Target, a cell wall hydrolase from Rhodospirillales: MKHTAADADTLARTVFGEARGEKREGQTAVAWVIRNRVEMDLGNDGKPDWWGEGIQGVCKKPGQFSCWLKSDRNARIIQAVTIDHPVFRQCLLVADDVLRNAVADPTIGATHYHHHAIKPAWIKGATVTRRIGAHIFSRA
Binder at the start, a nanobody of 116 residues: EVQLVESGGGLVQAGGSLRLSCAASGSIANANLTGWYRQAPGKQRVVVASIRSSGETVYSNSVKGRFTISRDNAKNTVYLQMNSLKPEDTAVYYCWLIDPYLNLYWGQGTQVTVSS

Structure prediction before any mutation:
């Protein structure tokens, strides 16, 4: 998809906050969920629906990814991390691959995910597509 | 181990051009990602541009259309052509490279100063 270096950076930081403990495929899956949300809009007028606008809007929308909340411990970590951190380097490469179509969507069009140990309220209305690492991916 | 050496920095008037070079001590043909960061005085280091082994490039919004990143695998060198330079482009420019094993290598940086 069309993107900037800032988009790739924000996506990488979101993946780092959400999935730094996952293997590359799990990180790729989270990045693809974010991309799927961006693209799901959006056929009306190019404006975002409820996910937020573009990569920046989707990643930073309050309540979507807690790692961007000022009260969350990870907020400072994800904003301070650089390519000196090996896991962040992988997250950056994952984000870049996903945004430039270098890797296929492993989630089968998922727009949601949750940790396998949790049963979110929204799962009743969703179609589970895959489990990758610790996460269960769904279309809703 | 890969060593990176930048060159081509200096003082230039606004509207001018500079070409930065980053010579690698080893092959860059298989580098996953390489590019340039810059750090202005008192500011954090920020991305400028990157290039993959496939030739695909990404630019920050502040430099898009003015800067061009390229690589010459035969010379193991990455370039940054900087046109239409502005005072806000003043910074230390750092070359970097991520190899297939996710090892990160940095150059020592080269100063670019754009006067009005």

Residues are numbered sequentially along each chain as shown, not by an antibody scheme. Every structure and every binding effect described here is computed; nothing has been measured.

The site on the target combines helices and loops. It offers greasy side chains (A5, I83, L92, L93), acids (D84, D96, D97) and arginines (R24, R89, R100). In the starting model, the nanobody's CDR1 residues N32 and L33 rest on target L93. In CDR2, R52 forms salt bridges with target D96 and D97, E56 pairs with target R100, and V58 and Y59 meet the loop around target A5. In CDR3, W96 and L104 lie against target I83, I98 touches target R89, and the backbone of L102 hydrogen-bonds to R89. Framework residues Y37 and W106 also touch I83, and W106 hydrogen-bonds to target D84.

Each variant is compared with the parent sequence, meaning the best design so far. Edits that improve on it are carried forward; the others are dropped.

L104Q, in CDR3

The edit L104Q is predicted to be severely damaging, and the parent sequence stays as it was. In the parent, L104 lies against target I83, D84 and R89. With Q104 the model gives no reliable placement, so new contacts cannot be read. A likely reason is that a polar amide is a poor replacement for a greasy side chain beside I83.

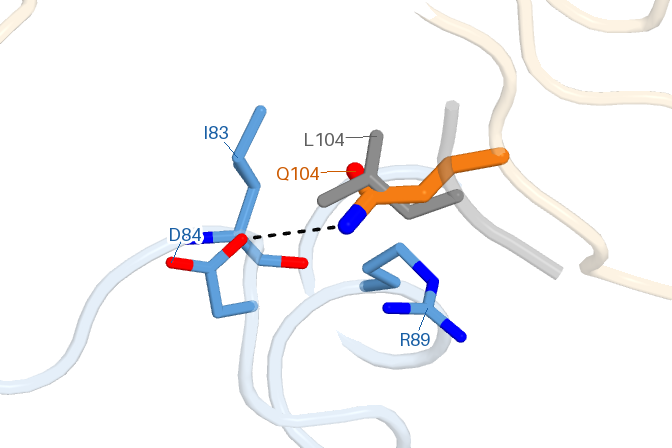
Close-up of L104Q with target residues I83, D84 and R89; the old side chain is gray, the new one orange and the target blue. Dashes in these pictures mark polar contacts in a single prediction; the description keeps to bonds found in a majority of the models.

L104M, in CDR3

At the same position, L104M gives weaker predicted binding, though the drop is smaller than with glutamine. The parent is unchanged. Leucine's contacts with target I83, D84 and R89 are again replaced by a placement too uncertain to interpret. Methionine is also hydrophobic, so greasiness alone does not seem to be enough; the side chain's shape probably matters too.

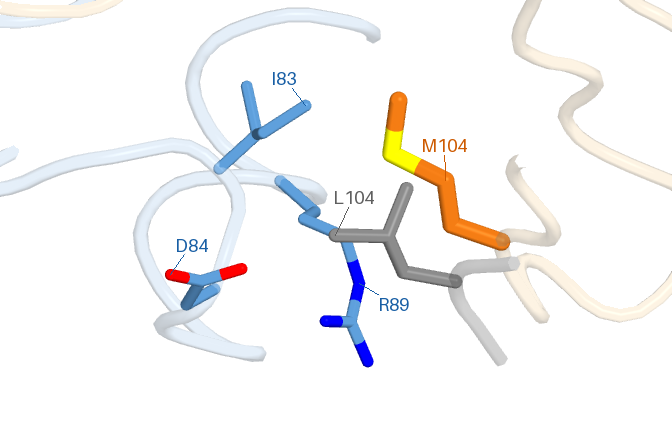
Close-up of L104M with target residues I83, D84 and R89.

W96F, in CDR3

Replacing tryptophan with phenylalanine, W96F, makes predicted binding stronger, and F96 joins the parent sequence. W96 rests on target I83, while the smaller F96 only grazes it. The contacts therefore do not explain the gain: the edit trades a fuller contact for a slighter one and still comes out ahead.

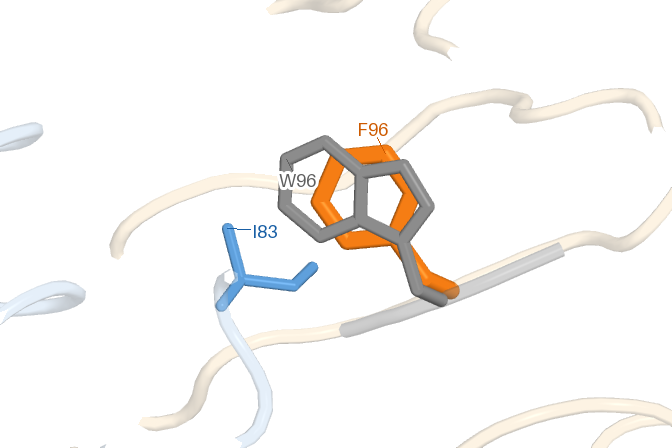
Close-up of W96F with target residue I83.

N32E, in CDR1

For N32E, predicted affinity is much higher, and E32 is carried forward. Both the old asparagine and the new glutamate rest on target L93, so the listed contacts look the same. What changes is charge. A plausible inference is that a negative side chain suits a surface with several arginines, R24 among them, although this model shows no salt bridge from E32.

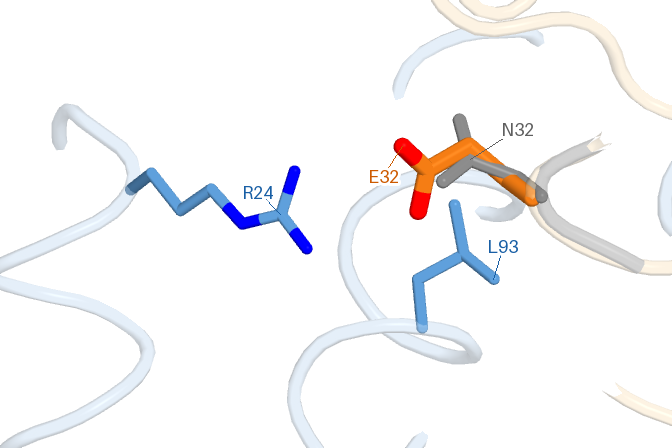
Close-up of N32E with target residues R24 and L93.

I98V, in CDR3

Shortening isoleucine to valine, I98V, is predicted to weaken binding, so I98 remains. Both side chains touch target R89, but in the variant's model binder W106 loses its hydrogen bond to target D84. Valine is smaller by one methylene group, and the lost bulk may loosen the fit here.

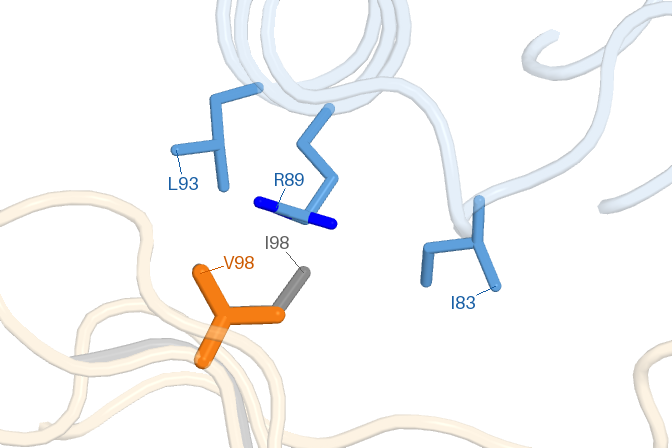
Close-up of I98V with target residues I83, R89 and L93.

L102K, in CDR3

The edit L102K is predicted to be highly damaging, and the parent keeps its leucine. L102 hydrogen-bonds to target R89 through its backbone, while its side chain lies on target Q90. The lysine variant has no dependable modelled pose. The probable problem is charge: lysine puts a positive group close to the positive R89.

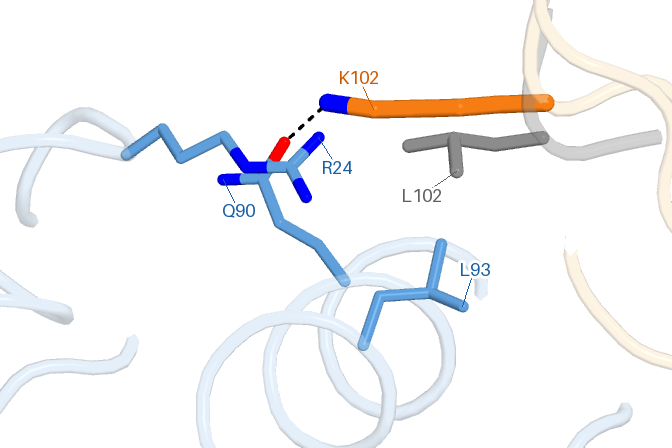
Close-up of L102K with target residues R24, Q90 and L93.

E56D, in CDR2

With E56D, predicted binding is stronger, and D56 enters the parent sequence. In the parent's model, E56 touches target R100 without a salt bridge; D56 touches it and forms one. Both residues are acids, so the shorter side chain may simply hold the charge in a better place. Some doubt remains, because the starting model did show E56 paired with R100.

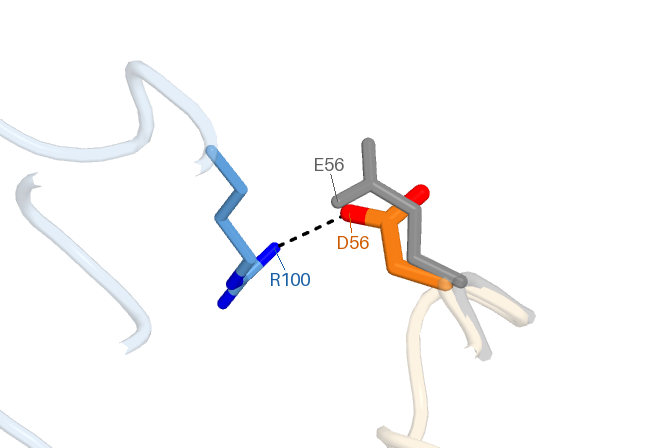
Close-up of E56D with target residue R100.

A31S and L33M, in CDR1

Two edits arrive together here, A31S and L33M, and the pair is predicted to be advantageous. Both are carried forward. Position 31 has no steady contact with the target before or after. At position 33, leucine touches target L93, whereas methionine touches L93 and D96. Methionine's longer side chain could account for the added reach, but neither edit was tried alone, so the credit cannot be divided. Binder R52 now also lies near target R24, a like charge that should not help.

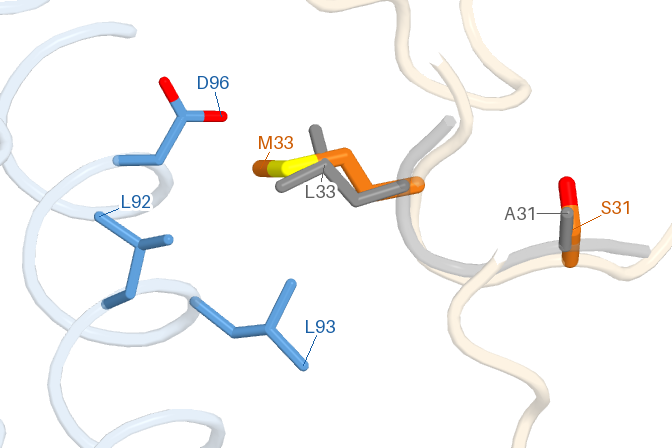
Close-up of L33M and A31S with target residues L92, L93 and D96.

V58L, in CDR2

The edit V58L leaves predicted affinity about where it was, and the parent sequence stands. Valine and leucine both lie against target H3, T4 and A5. Elsewhere, binder M33 loses its touch on target D96. The site seems to accept a slightly larger aliphatic side chain here without rewarding it.

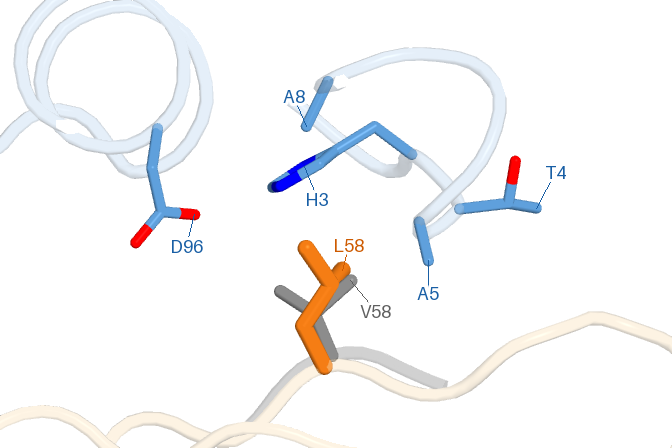
Close-up of V58L with target residues H3, T4, A5, A8 and D96.

R52E, in CDR2

Reversing the charge with R52E makes predicted binding far weaker, and the arginine stays. R52 forms salt bridges with target D96 and D97 and also touches R100, despite the like charges of R100 and R24 nearby. No trustworthy pose emerges for E52. The likely cause is that glutamate gives up the attraction to two aspartates and replaces it with repulsion.

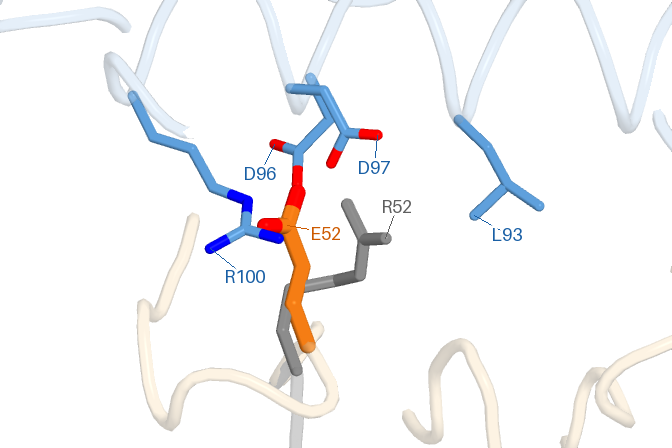
Close-up of R52E, laid onto the earlier design's pose, with target residues L93, D96, D97 and R100.

Y59F, in CDR2

Removing a hydroxyl group with Y59F is predicted to be tolerated, with no real change, so the parent keeps Y59. The contact here is a hydrogen bond between the binder's backbone and the backbone of target A5, and it is present with either residue. Since the side chain takes no part in that bond, losing the hydroxyl would be expected to matter little.

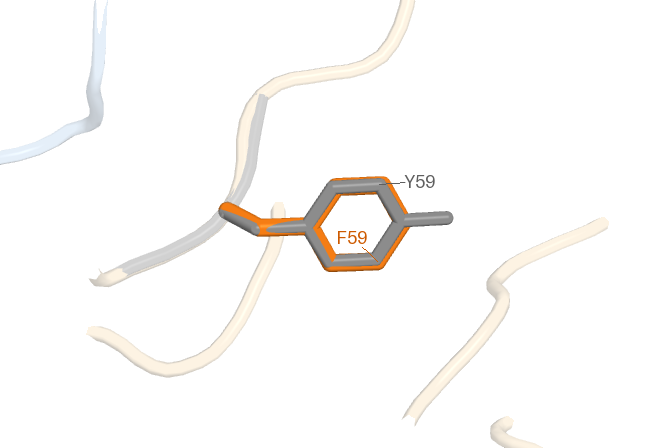
Close-up of Y59F, where no target residue is near enough to be drawn.

F96L and L102I, in CDR3

This variant carries two edits, F96L and L102I, and together they leave predicted binding about level with the parent, which is retained. L96, like F96, only skims target I83. I102 keeps the backbone hydrogen bond to target R89 and touches both R89 and Q90. Binder E32 gains a salt bridge with target R24 and V47 gains contact with A5, while M33 loses D96. These shifts may offset one another, but the separate effect of each edit is unknown.

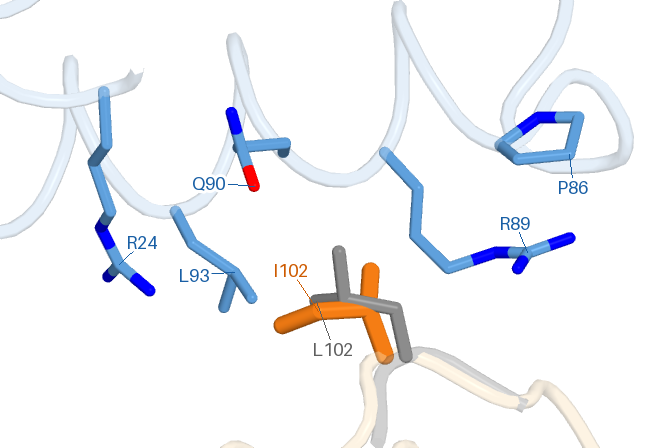
Close-up of L102I from the variant that also carries F96L, with target residues R24, P86, R89, Q90 and L93.

R52M, in CDR2

Neutralizing the same arginine with R52M is also predicted to be severely damaging, and R52 remains. M52 still touches target D96, but the salt bridges with D96 and D97 are gone. Contacts from binder M33 to D96, V58 to H3 and L104 to D84 disappear as well. Methionine is long but uncharged, which suggests that arginine's positive charge is what these aspartates call for.

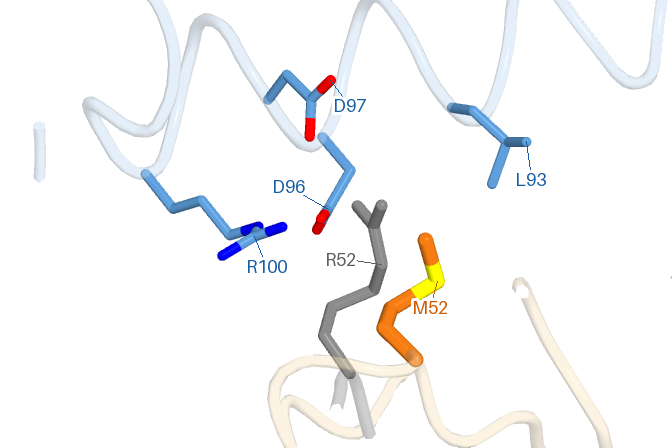
Close-up of R52M with target residues L93, D96, D97 and R100.

S54L, in CDR2

For S54L, predicted affinity is essentially unchanged, and the parent keeps its serine. S54 hydrogen-bonds to target R100; L54 has no steady contact with the target. The bond therefore appears to add little overall, perhaps because binder D56 already engages the same arginine.

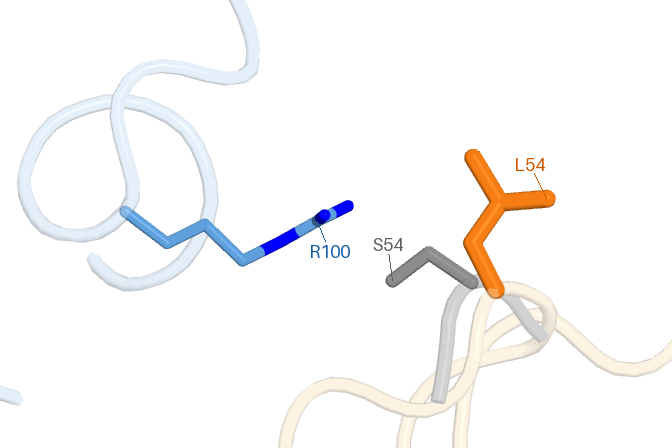
Close-up of S54L with target residue R100.

T34M, in CDR1

The edit T34M is predicted to be neutral, and T34 is kept. Neither threonine nor methionine makes steady contact with the target. With the position away from the interface, a small effect is unsurprising.

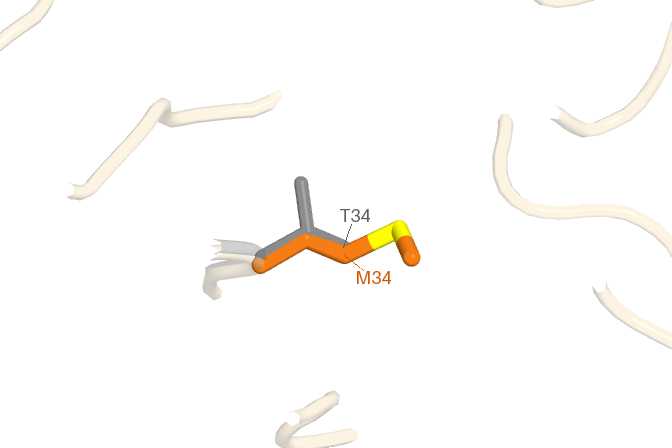
Close-up of T34M, where no target residue is near enough to be drawn.

L102N, in CDR3

Exchanging leucine for asparagine, L102N, brings no clear change in predicted binding, and the parent sequence is not replaced. N102 keeps the backbone hydrogen bond to target R89, and its side chain adds hydrogen bonds to R89 and to the backbone of P86. It gives up leucine's contact with Q90, while binder I98 gains one with L93. The new polar contacts may only repay the cost of stripping water from the groups involved.

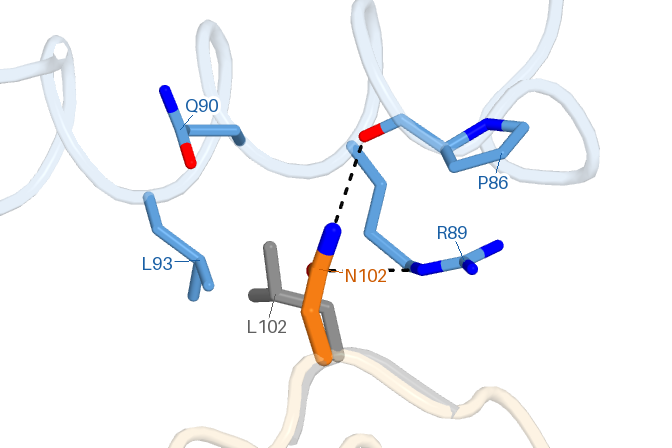
Close-up of L102N with target residues P86, R89, Q90 and L93.

The best design overall carries A31S, N32E, L33M, E56D and W96F, and its predicted binding is far stronger than that of the starting nanobody: EVQLVESGGGLVQAGGSLRLSCAASGSIANSEMTGWYRQAPGKQRVVVASIRSSGDTVYSNSVKGRFTISRDNAKNTVYLQMNSLKPEDTAVYYCFLIDPYLNLYWGQGTQVTVSS

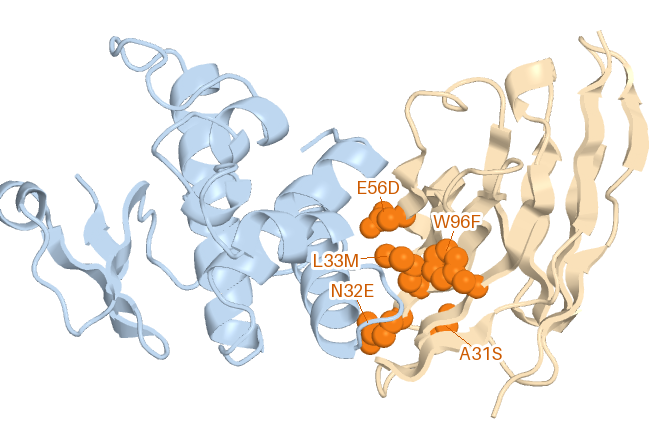
The whole final complex, with the target in pale blue, the binder in pale orange and the side chains that differ from the start as orange spheres.

What this target wants from a binder

The predictions favor matching charge to charge. Position 52 carries much of the interface and needs a positive side chain facing target D96 and D97; neither a negative nor a neutral replacement is acceptable there. Position 56 calls for an acid near target R100, with aspartate preferred to glutamate. At position 32, glutamate is strongly favored over asparagine, probably because of the arginines nearby.

The greasy contacts need particular shapes. Position 104 favors leucine beside target I83, and both glutamine and methionine are predicted to be worse. Position 98 prefers isoleucine to valine. Position 96 does not need tryptophan's bulk: phenylalanine does better, and leucine held level when paired with L102I. Methionine at 33 looks useful, but it was tested only together with A31S.

Other positions are more forgiving. Position 102 accepts leucine, asparagine and, alongside F96L, isoleucine, but a positive lysine next to target R89 should be avoided. Positions 34, 54, 58 and 59 each tolerated the one edit tried, so they offer room for change but no predicted gain so far. An added hydrogen bond is no guarantee of stronger predicted binding, and a lost one is not always costly.